# Designing a nanobody against a DUF1127 protein

How does a binder cover a surface where greasy and charged side chains sit side by side? That is the problem posed by a largely helical site on the DUF1127 domain-containing protein from Tropicimonas. Burying its leucines and methionines can pay, but stripping water from the neighboring acids and bases has a cost.

Target sequence: MAMNDVALGTLPGVSPLRTLRANFADWRRRRAIFWQTYRELDSMSDRELADLRMCRADFYYLAKCKAEAAV

Starting nanobody: QVQLQESGGGLVQPGGSLRLSCAASGRISSLYIMGWFRQAPGKGREFVASISWSDGSTDYTDSVKGRFTISRDNAKNTMYLQMNNLKPEDTATYYCARQAAALAGLPWGRYAHWGQGTQVTVSS

Structure prediction before any mutation:
């Protein structure tokens, strides 16, 4: 998919460089939330997971959902 | 298997106060968020308040803000709901439950381990 200069340069009061910087900051934040969520889920015992009706097979998906919901 | 037991419900006049307790049969991990829910006759369960077991952060539904206070006692594995200025619309069976703190903010019903409930009735 080709991105044209008009899409990057037409936002009011926003330079292309500031937009790229903001997108990178959002990506870093989502990535951090993903791994924090995954590690927290992975730290739970099998008994704790059973109490919450959770299984380890869902951790990746759940961490992804949590990271996407944050921004 | 950990069980949650609610207590402290009763009959009270409008403007009165009650304090509900939710005792866990075992240690509550810092990995949990604990919550209070209520269910009026003929209606679904609705969220009332929650508290993070790790740092004590709280959240409340709008209709109870300023009147209800959720708190915890880590040593007793117990959370509390102080209900002040009670109104007839607060009449319900109150339940406690818990969820994984990692999933806080997601809109799914990830709360589990529901107690038996305690009846709160507010009538003139």
């Amino acid at each position: 998919m080709a991105m044209n200069d008009v899409a990057l340069g037409t936002l009011p009061g926003v330079s292309p460089l500031r937009t790229l910087r903001a997108n990178f900051a959002d990506w870093r934040r989502r990535r951090a939330i993903f791994w924090q969520t995954y590690r927290e889920l992975d730290s739970m015992s099998d008994r704790e997971l059973a109490d919450l009706r959770m299984c380890r097979a869902d951790f990746y998906y759940l961490a992804k959902c949590k990271a996407e919901a944050a921004v | 298997q950990v069980q949650l037991q609610e207590s402290g419900g009763g009959l009270v006049q409008p403007g009165g106060s009650l304090r509900l307790s939710c005792a866990a049969s075992g240690r509550i991990s810092s990995l949990y968020i604990m919550g209070w829910f209520r269910q009026a006759p003929g209606k679904g369960r609705e969220f009332v308040a929650s508290i993070s077991w790790s740092d004590g952060s709280t959240d409340y539904t709008d209709s109870v803000k300023g009147r209800f206070t959720i708190s915890r006692d880590n040593a007793k594995n117990t959370m509390y709901l102080q209900m002040n200025n009670l109104k007839p619309e607060d009449t319900a069976t109150y339940y406690c439950a818990r969820q994984a703190a990692a999933l806080a903010g997601l809109p799914w019903g990830r709360y589990a381990h529901w107690g038996q409930g305690t009846q709160v009735t507010v009538s003139s």

Every complex here is a computed model, and every outcome a prediction rather than a measurement. Residues are numbered sequentially along each chain, not by an antibody scheme. Substitutions are always in the binder, in its loops CDR1 and CDR3, and each mutant is compared with the parent, the best design so far.

1. What does A104Q do in CDR3? Prediction: it is computed to be favorable. Both residues hydrogen bond to target K66 through the backbone, so the local contact does not explain the gain. Elsewhere, binder V2 picks up contacts with target D51, and binder S29 with target E48. This mutant becomes the parent.

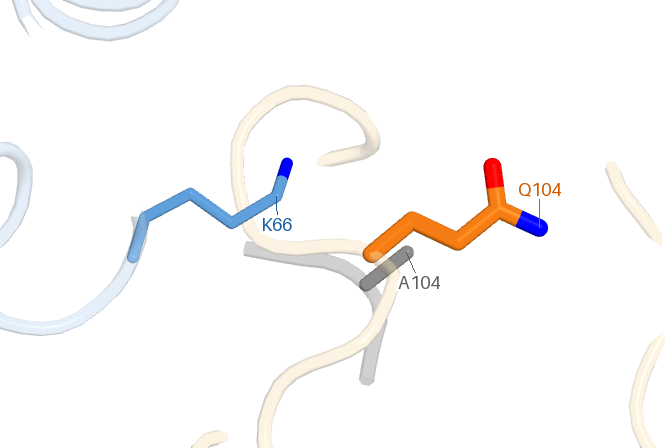
A104Q beside target K66, with the old side chain in gray, the new one in orange and the target in blue. Throughout, dashed lines are the polar contacts of just the one model drawn; the discussion ignores those that don't recur across predictions.

2. How do three CDR3 aromatics, L103F+L106Y+H113Y, fare? Prediction: the calculation strongly disfavors them. In the parent, L103 rests against target L41 and L62, L106 against target C65 and K66, and H113 against target D51 and R53. The mutant has no reliable modeled placement. Crowding is plausible, but no single substitution can be blamed here.

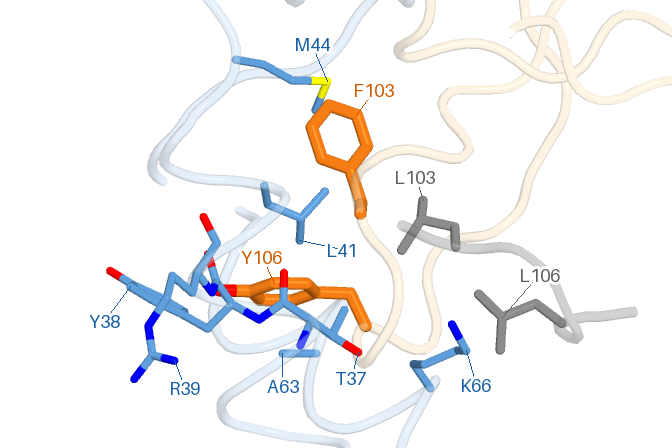
L103F and L106Y with target residues including L41, M44 and K66.

3. What about L31F in CDR1? Prediction: it is expected to diminish binding sharply. The leucine lies against target M44, whereas the phenylalanine mutant cannot be positioned with confidence. Both side chains are hydrophobic, so the rigid ring's shape may be the difficulty.

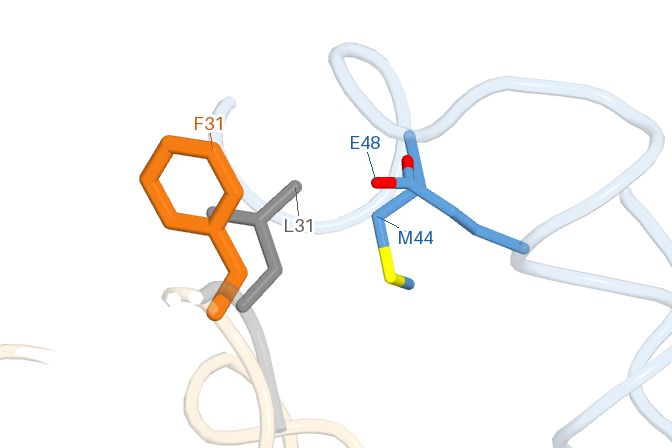
L31F near target M44 and E48.

4. What follows from a positive charge in CDR1, Y32K? Prediction: it is computed to be highly unfavorable. The tyrosine covers target E48 and L52 and hydrogen bonds to target D51. Despite those nearby acids, lysine yields no convincing complex, suggesting that charge cannot replace the ring's broad surface.

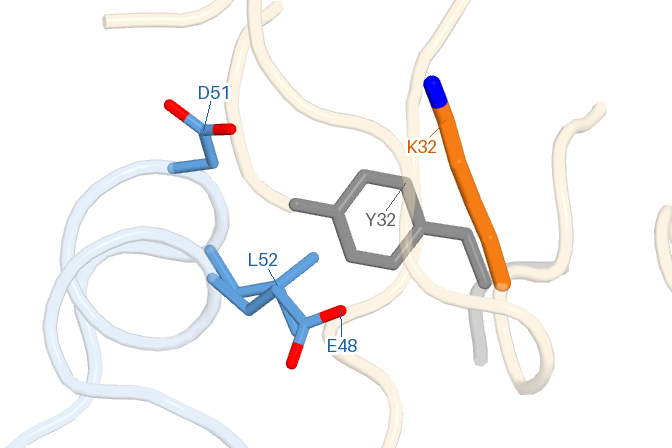
Y32K with target E48, D51 and L52.

5. How does CDR3 respond to R98W? Prediction: the calculation disfavors it. Arginine touches target D51 and L52 and hydrogen bonds to the D51 backbone. Tryptophan instead meets target M44 and L52, and the binder shifts. New contacts form, but binder V2 also leaves target D51, so the added hydrophobic surface may not repay the lost anchoring.

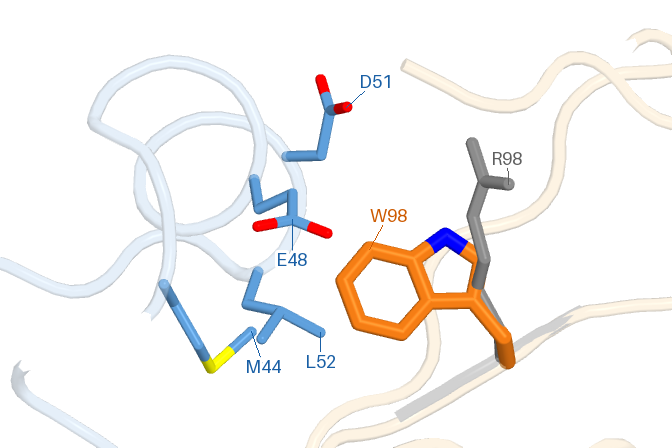
R98W among target M44, E48, D51 and L52.

6. What happens across both loops with Y32W+L106W+R110E? Prediction: the set is computed to be unfavorable. W32 reaches target M44 but lacks tyrosine's hydrogen bond to target D51. W106 trades target K66 for L62, while E110 gives up arginine's contact with that leucine. Their separate effects are unresolved.

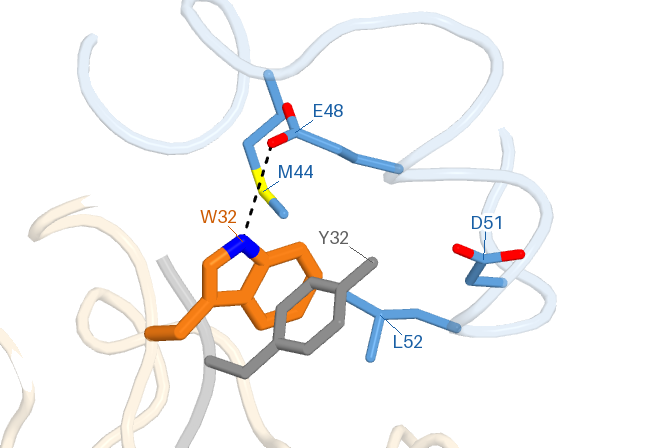
Y32W with target M44, E48, D51 and L52.

7. And a small polar residue, Y32N? Prediction: it is expected to diminish binding. Asparagine only grazes target E48 and L52, which tyrosine covers, and the hydrogen bond to target D51 disappears. As with lysine, losing the ring is a likely cause.

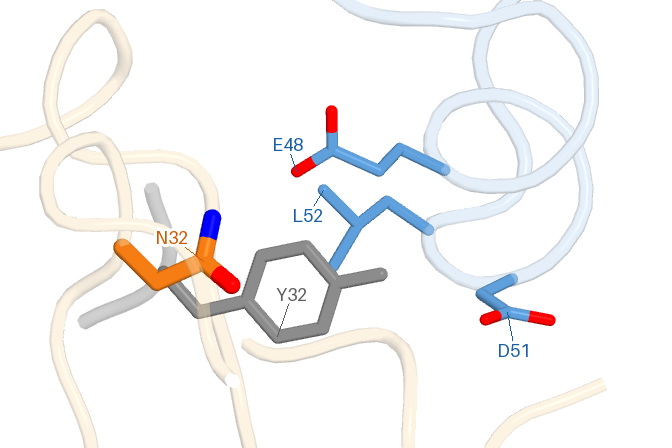
Y32N beside target E48, D51 and L52.

8. What does A100L do in CDR3? Prediction: it is computed to be very damaging. Alanine sets its lone methyl group against target M44, and with leucine no dependable binding arrangement emerges. The space may be too tight for a larger side chain, however well its chemistry matches.

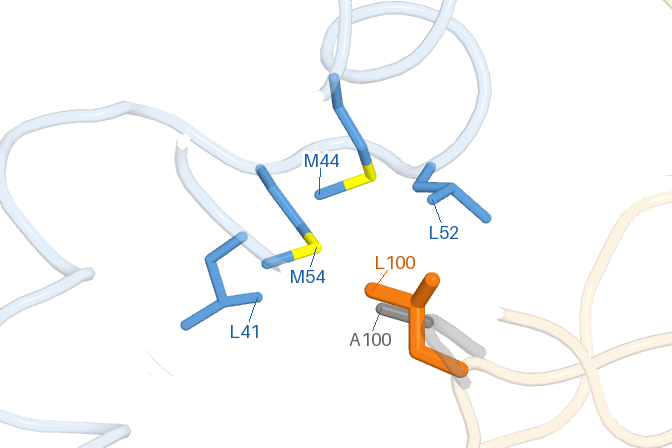
A100L among target L41, M44, L52 and M54.

9. How does R98H+A102Q+A112S fare in CDR3? Prediction: it is strongly disfavored by the calculation. In the parent, R98 holds target D51, A102 nestles against target E40 and L41, and A112 touches target L52 and R53. The mutant's placement is uncertain. Shorter reach at 98, bulk at 102 or polarity at 112 could each contribute.

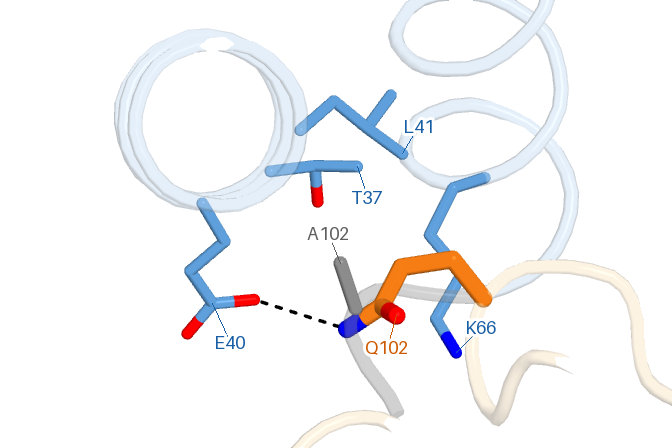
A102Q with target T37, E40, L41 and K66.

10. What comes of Q99Y+A112Y+H113D in CDR3? Prediction: the combination is computed to be harmful. Position 99 loses its faint contact with target L52, and Y112 exchanges alanine's packing for a backbone hydrogen bond to target R53. D113 forms a salt bridge with that arginine but drops histidine's contacts with target D51. The new ion pair apparently cannot offset the combined losses.

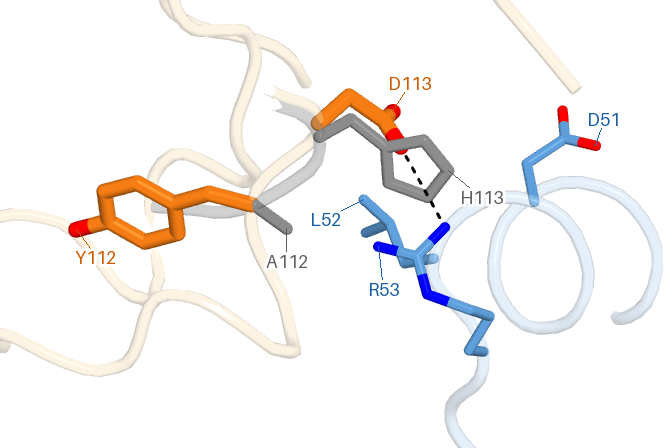
H113D and A112Y near target D51, L52 and R53.

11. What if R110L removes a CDR3 charge? Prediction: it is expected to boost binding. Arginine leans on target L62, whereas leucine makes no lasting target contact and binder Y111 takes over there. A ring may suit that hydrophobic spot better than a charged side chain, although binder A112 loses touch with target L52. The parent now carries A104Q+R110L.

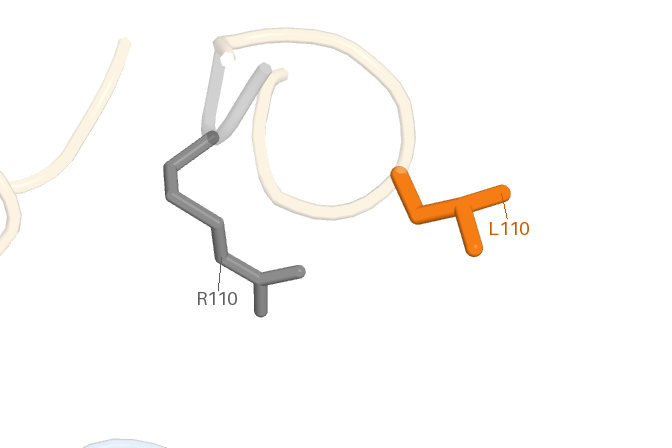
R110L, with no target residue close enough to be drawn.

12. How does L31I+Y32I+H113S compare? Prediction: it is disfavored by the calculation. I31 keeps target M44 and adds E48, but I32 retains only target L52, losing tyrosine's hydrogen bonds to target E48 and D51. S113 merely brushes target R53, where histidine packs. Thinner coverage of this patch may explain the result.

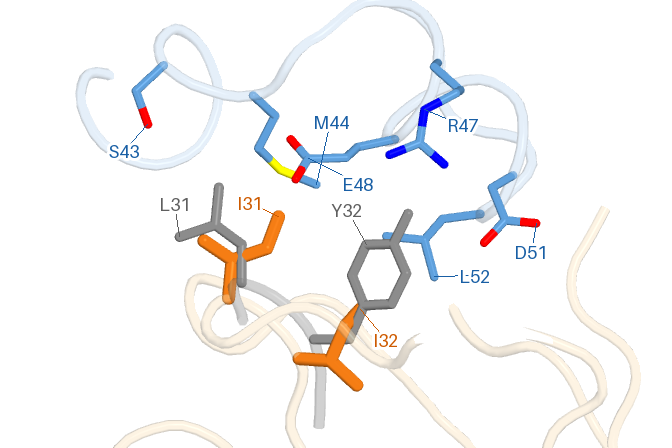
Y32I and L31I with target residues including M44, E48, D51 and L52.

13. What about L31M+R98H+A100I? Prediction: it is computed to be highly damaging. The parent's L31 and A100 both touch target M44, and its R98 forms a salt bridge with target D51. No trustworthy complex emerges for the mutant. Crowding at 100 would echo A100L, though the other substitutions may matter too.

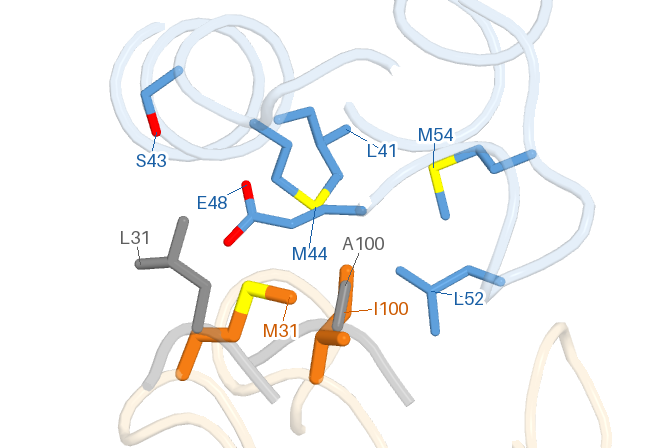
A100I and L31M with target residues including L41, M44 and L52.

14. What does R98Y+L103Q+Y111L do in CDR3? Prediction: binding is expected to diminish greatly. The substitutions remove the arginine paired with target D51, put a polar amide where leucine meets target L41 and L62, and take a ring off that same L62. With no well-defined placement for the mutant, these possible costs cannot be told apart.

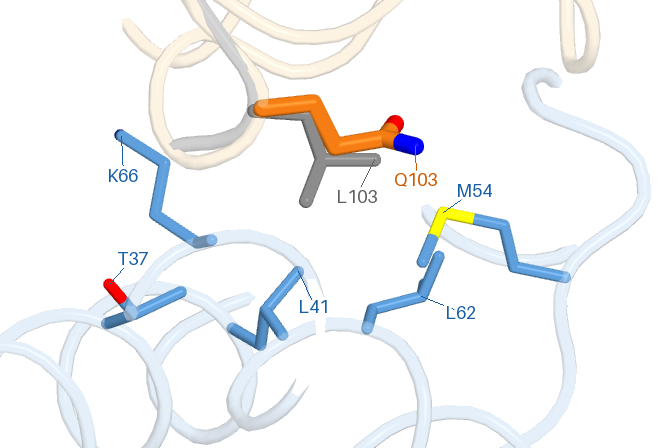
L103Q among target T37, L41, M54, L62 and K66.

15. How is an acid, L106D, received? Prediction: the calculation strongly disfavors it. Leucine lies along target C65 and K66. Aspartate might seem a natural partner for that lysine, yet it gives no reliable complex. Lysine has a long hydrocarbon stem, and nonpolar contact may be what counts here.

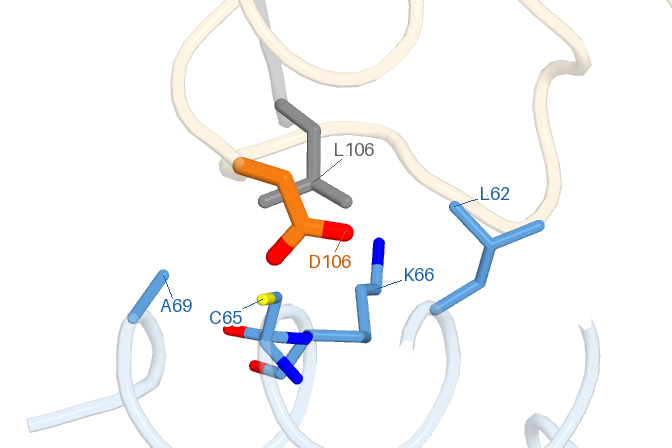
L106D beside target L62, C65, K66 and A69.

16. And an aromatic residue, A100Y? Prediction: it is computed to be very unfavorable. Alanine's contact with target M44 gives way to a complex that cannot be modeled confidently. Together with the leucine and isoleucine mutants, this points to a size limit.

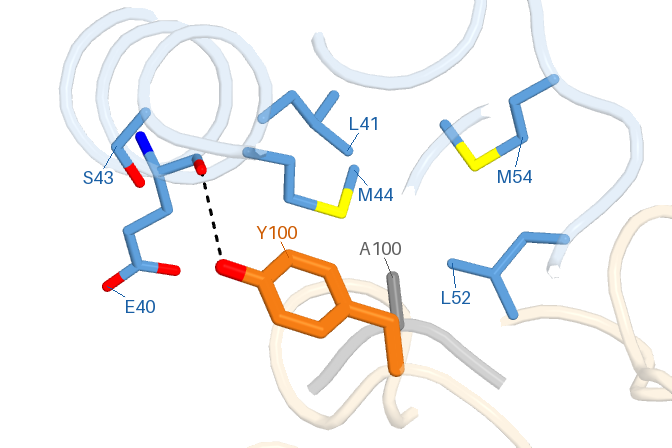
A100Y with target residues including L41, M44, L52 and M54.

17. What does S29K change in CDR1? Prediction: it is expected to be severely harmful. Serine hydrogen bonds to target E48, and lysine makes a salt bridge there instead. However, binder L31 leaves target M44, and binder Y32 loses its packing on target E48 and its hydrogen bond to target D51. Accommodating the long side chain seems to unseat its neighbors.

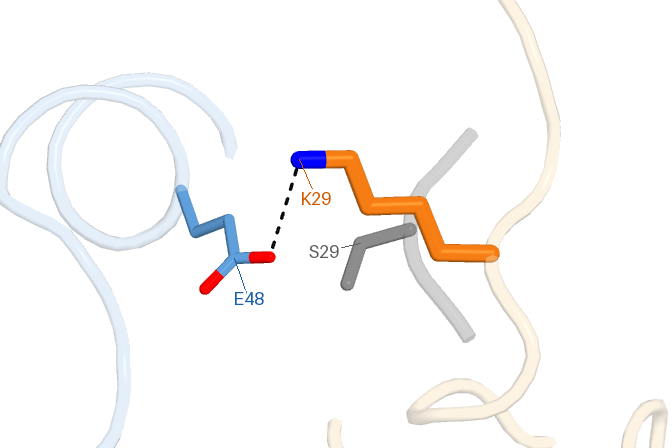
S29K beside target E48.

18. How does L103F fare alone? Prediction: it is heavily disfavored by the calculation. Leucine fits against target L41 and L62, while phenylalanine leaves the binder without a credible placement. This part of mutant 2 is thus damaging by itself in the model, perhaps because a flat ring fits poorly where a branched chain sits.

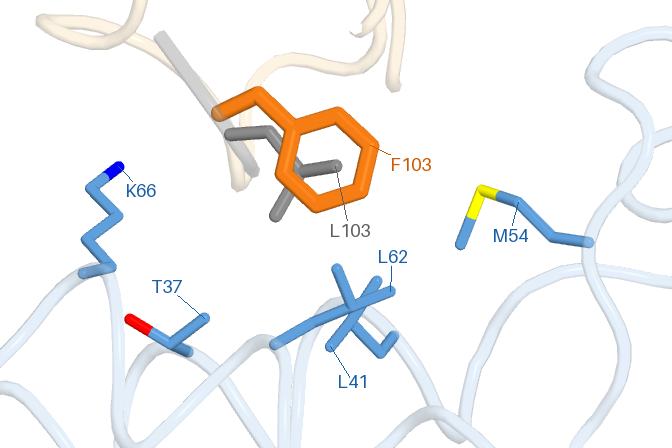
L103F among target T37, L41, M54, L62 and K66.

19. What results from L31K+Y32F+Q99I? Prediction: the set is computed to be advantageous. K31 gives up leucine's contact with target M44 for a salt bridge to target E48 and a hydrogen bond to the backbone of target S43. F32 loses tyrosine's hydrogen bonds but still covers target E48, D51 and L52. I99, like glutamine, hardly reaches target L52, and binder H113 gains a hydrogen bond to the backbone of target D51. No substitution can be credited alone, and all three are kept.

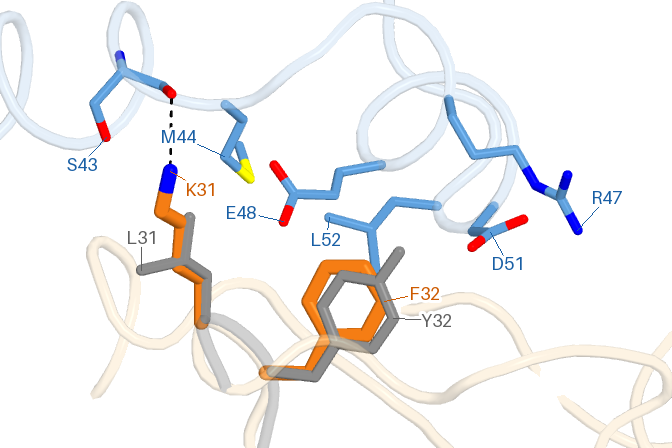
Y32F and L31K with target residues including S43, E48, D51 and L52.

The best design is mutant 19, carrying L31K+Y32F+Q99I+A104Q+R110L. The calculation favors it greatly over the starting nanobody, although confidence in its modeled interface is only moderate.

Final sequence: QVQLQESGGGLVQPGGSLRLSCAASGRISSKFIMGWFRQAPGKGREFVASISWSDGSTDYTDSVKGRFTISRDNAKNTMYLQMNNLKPEDTATYYCARIAAALQGLPWGLYAHWGQGTQVTVSS

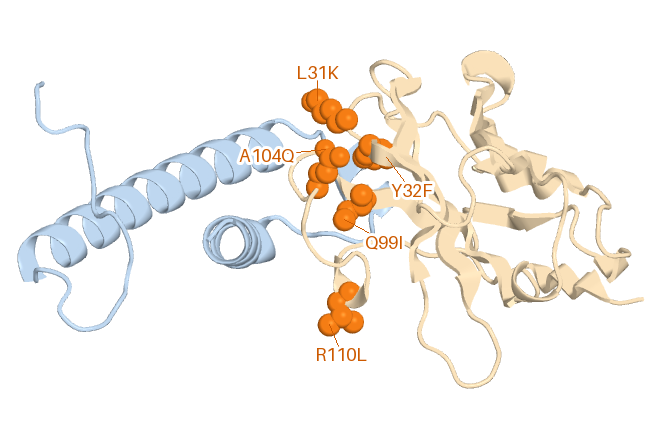
The whole final complex, with the target in pale blue, the binder in pale orange and side chains that differ from the start as orange spheres.

What does this target want from a binder? The predictions favor a closely fitted, nonpolar CDR3: small alanines at 100 and 102 against target M44, E40 and L41, and leucines at 103 and 106 against target L41, L62, C65 and K66. Binder A102 and Q104 add backbone hydrogen bonds to target K66. Leucine is preferred to arginine at binder position 110, with the neighboring Y111 covering target L62.

Around target E48, D51 and L52, the predictions favor a binder with tyrosine or phenylalanine at 32, serine at 29 and arginine at 98, although that arginine ends up near the like-charged target R53. Lysine at 31 and histidine at 113 also belong to the favored arrangement, on evidence from combined substitutions only.

They argue against extra bulk at binder position 100, phenylalanine at 31 or 103, aspartate at 106 and losing the ring at 32. A new salt bridge appears worthwhile only when the surrounding contacts largely survive.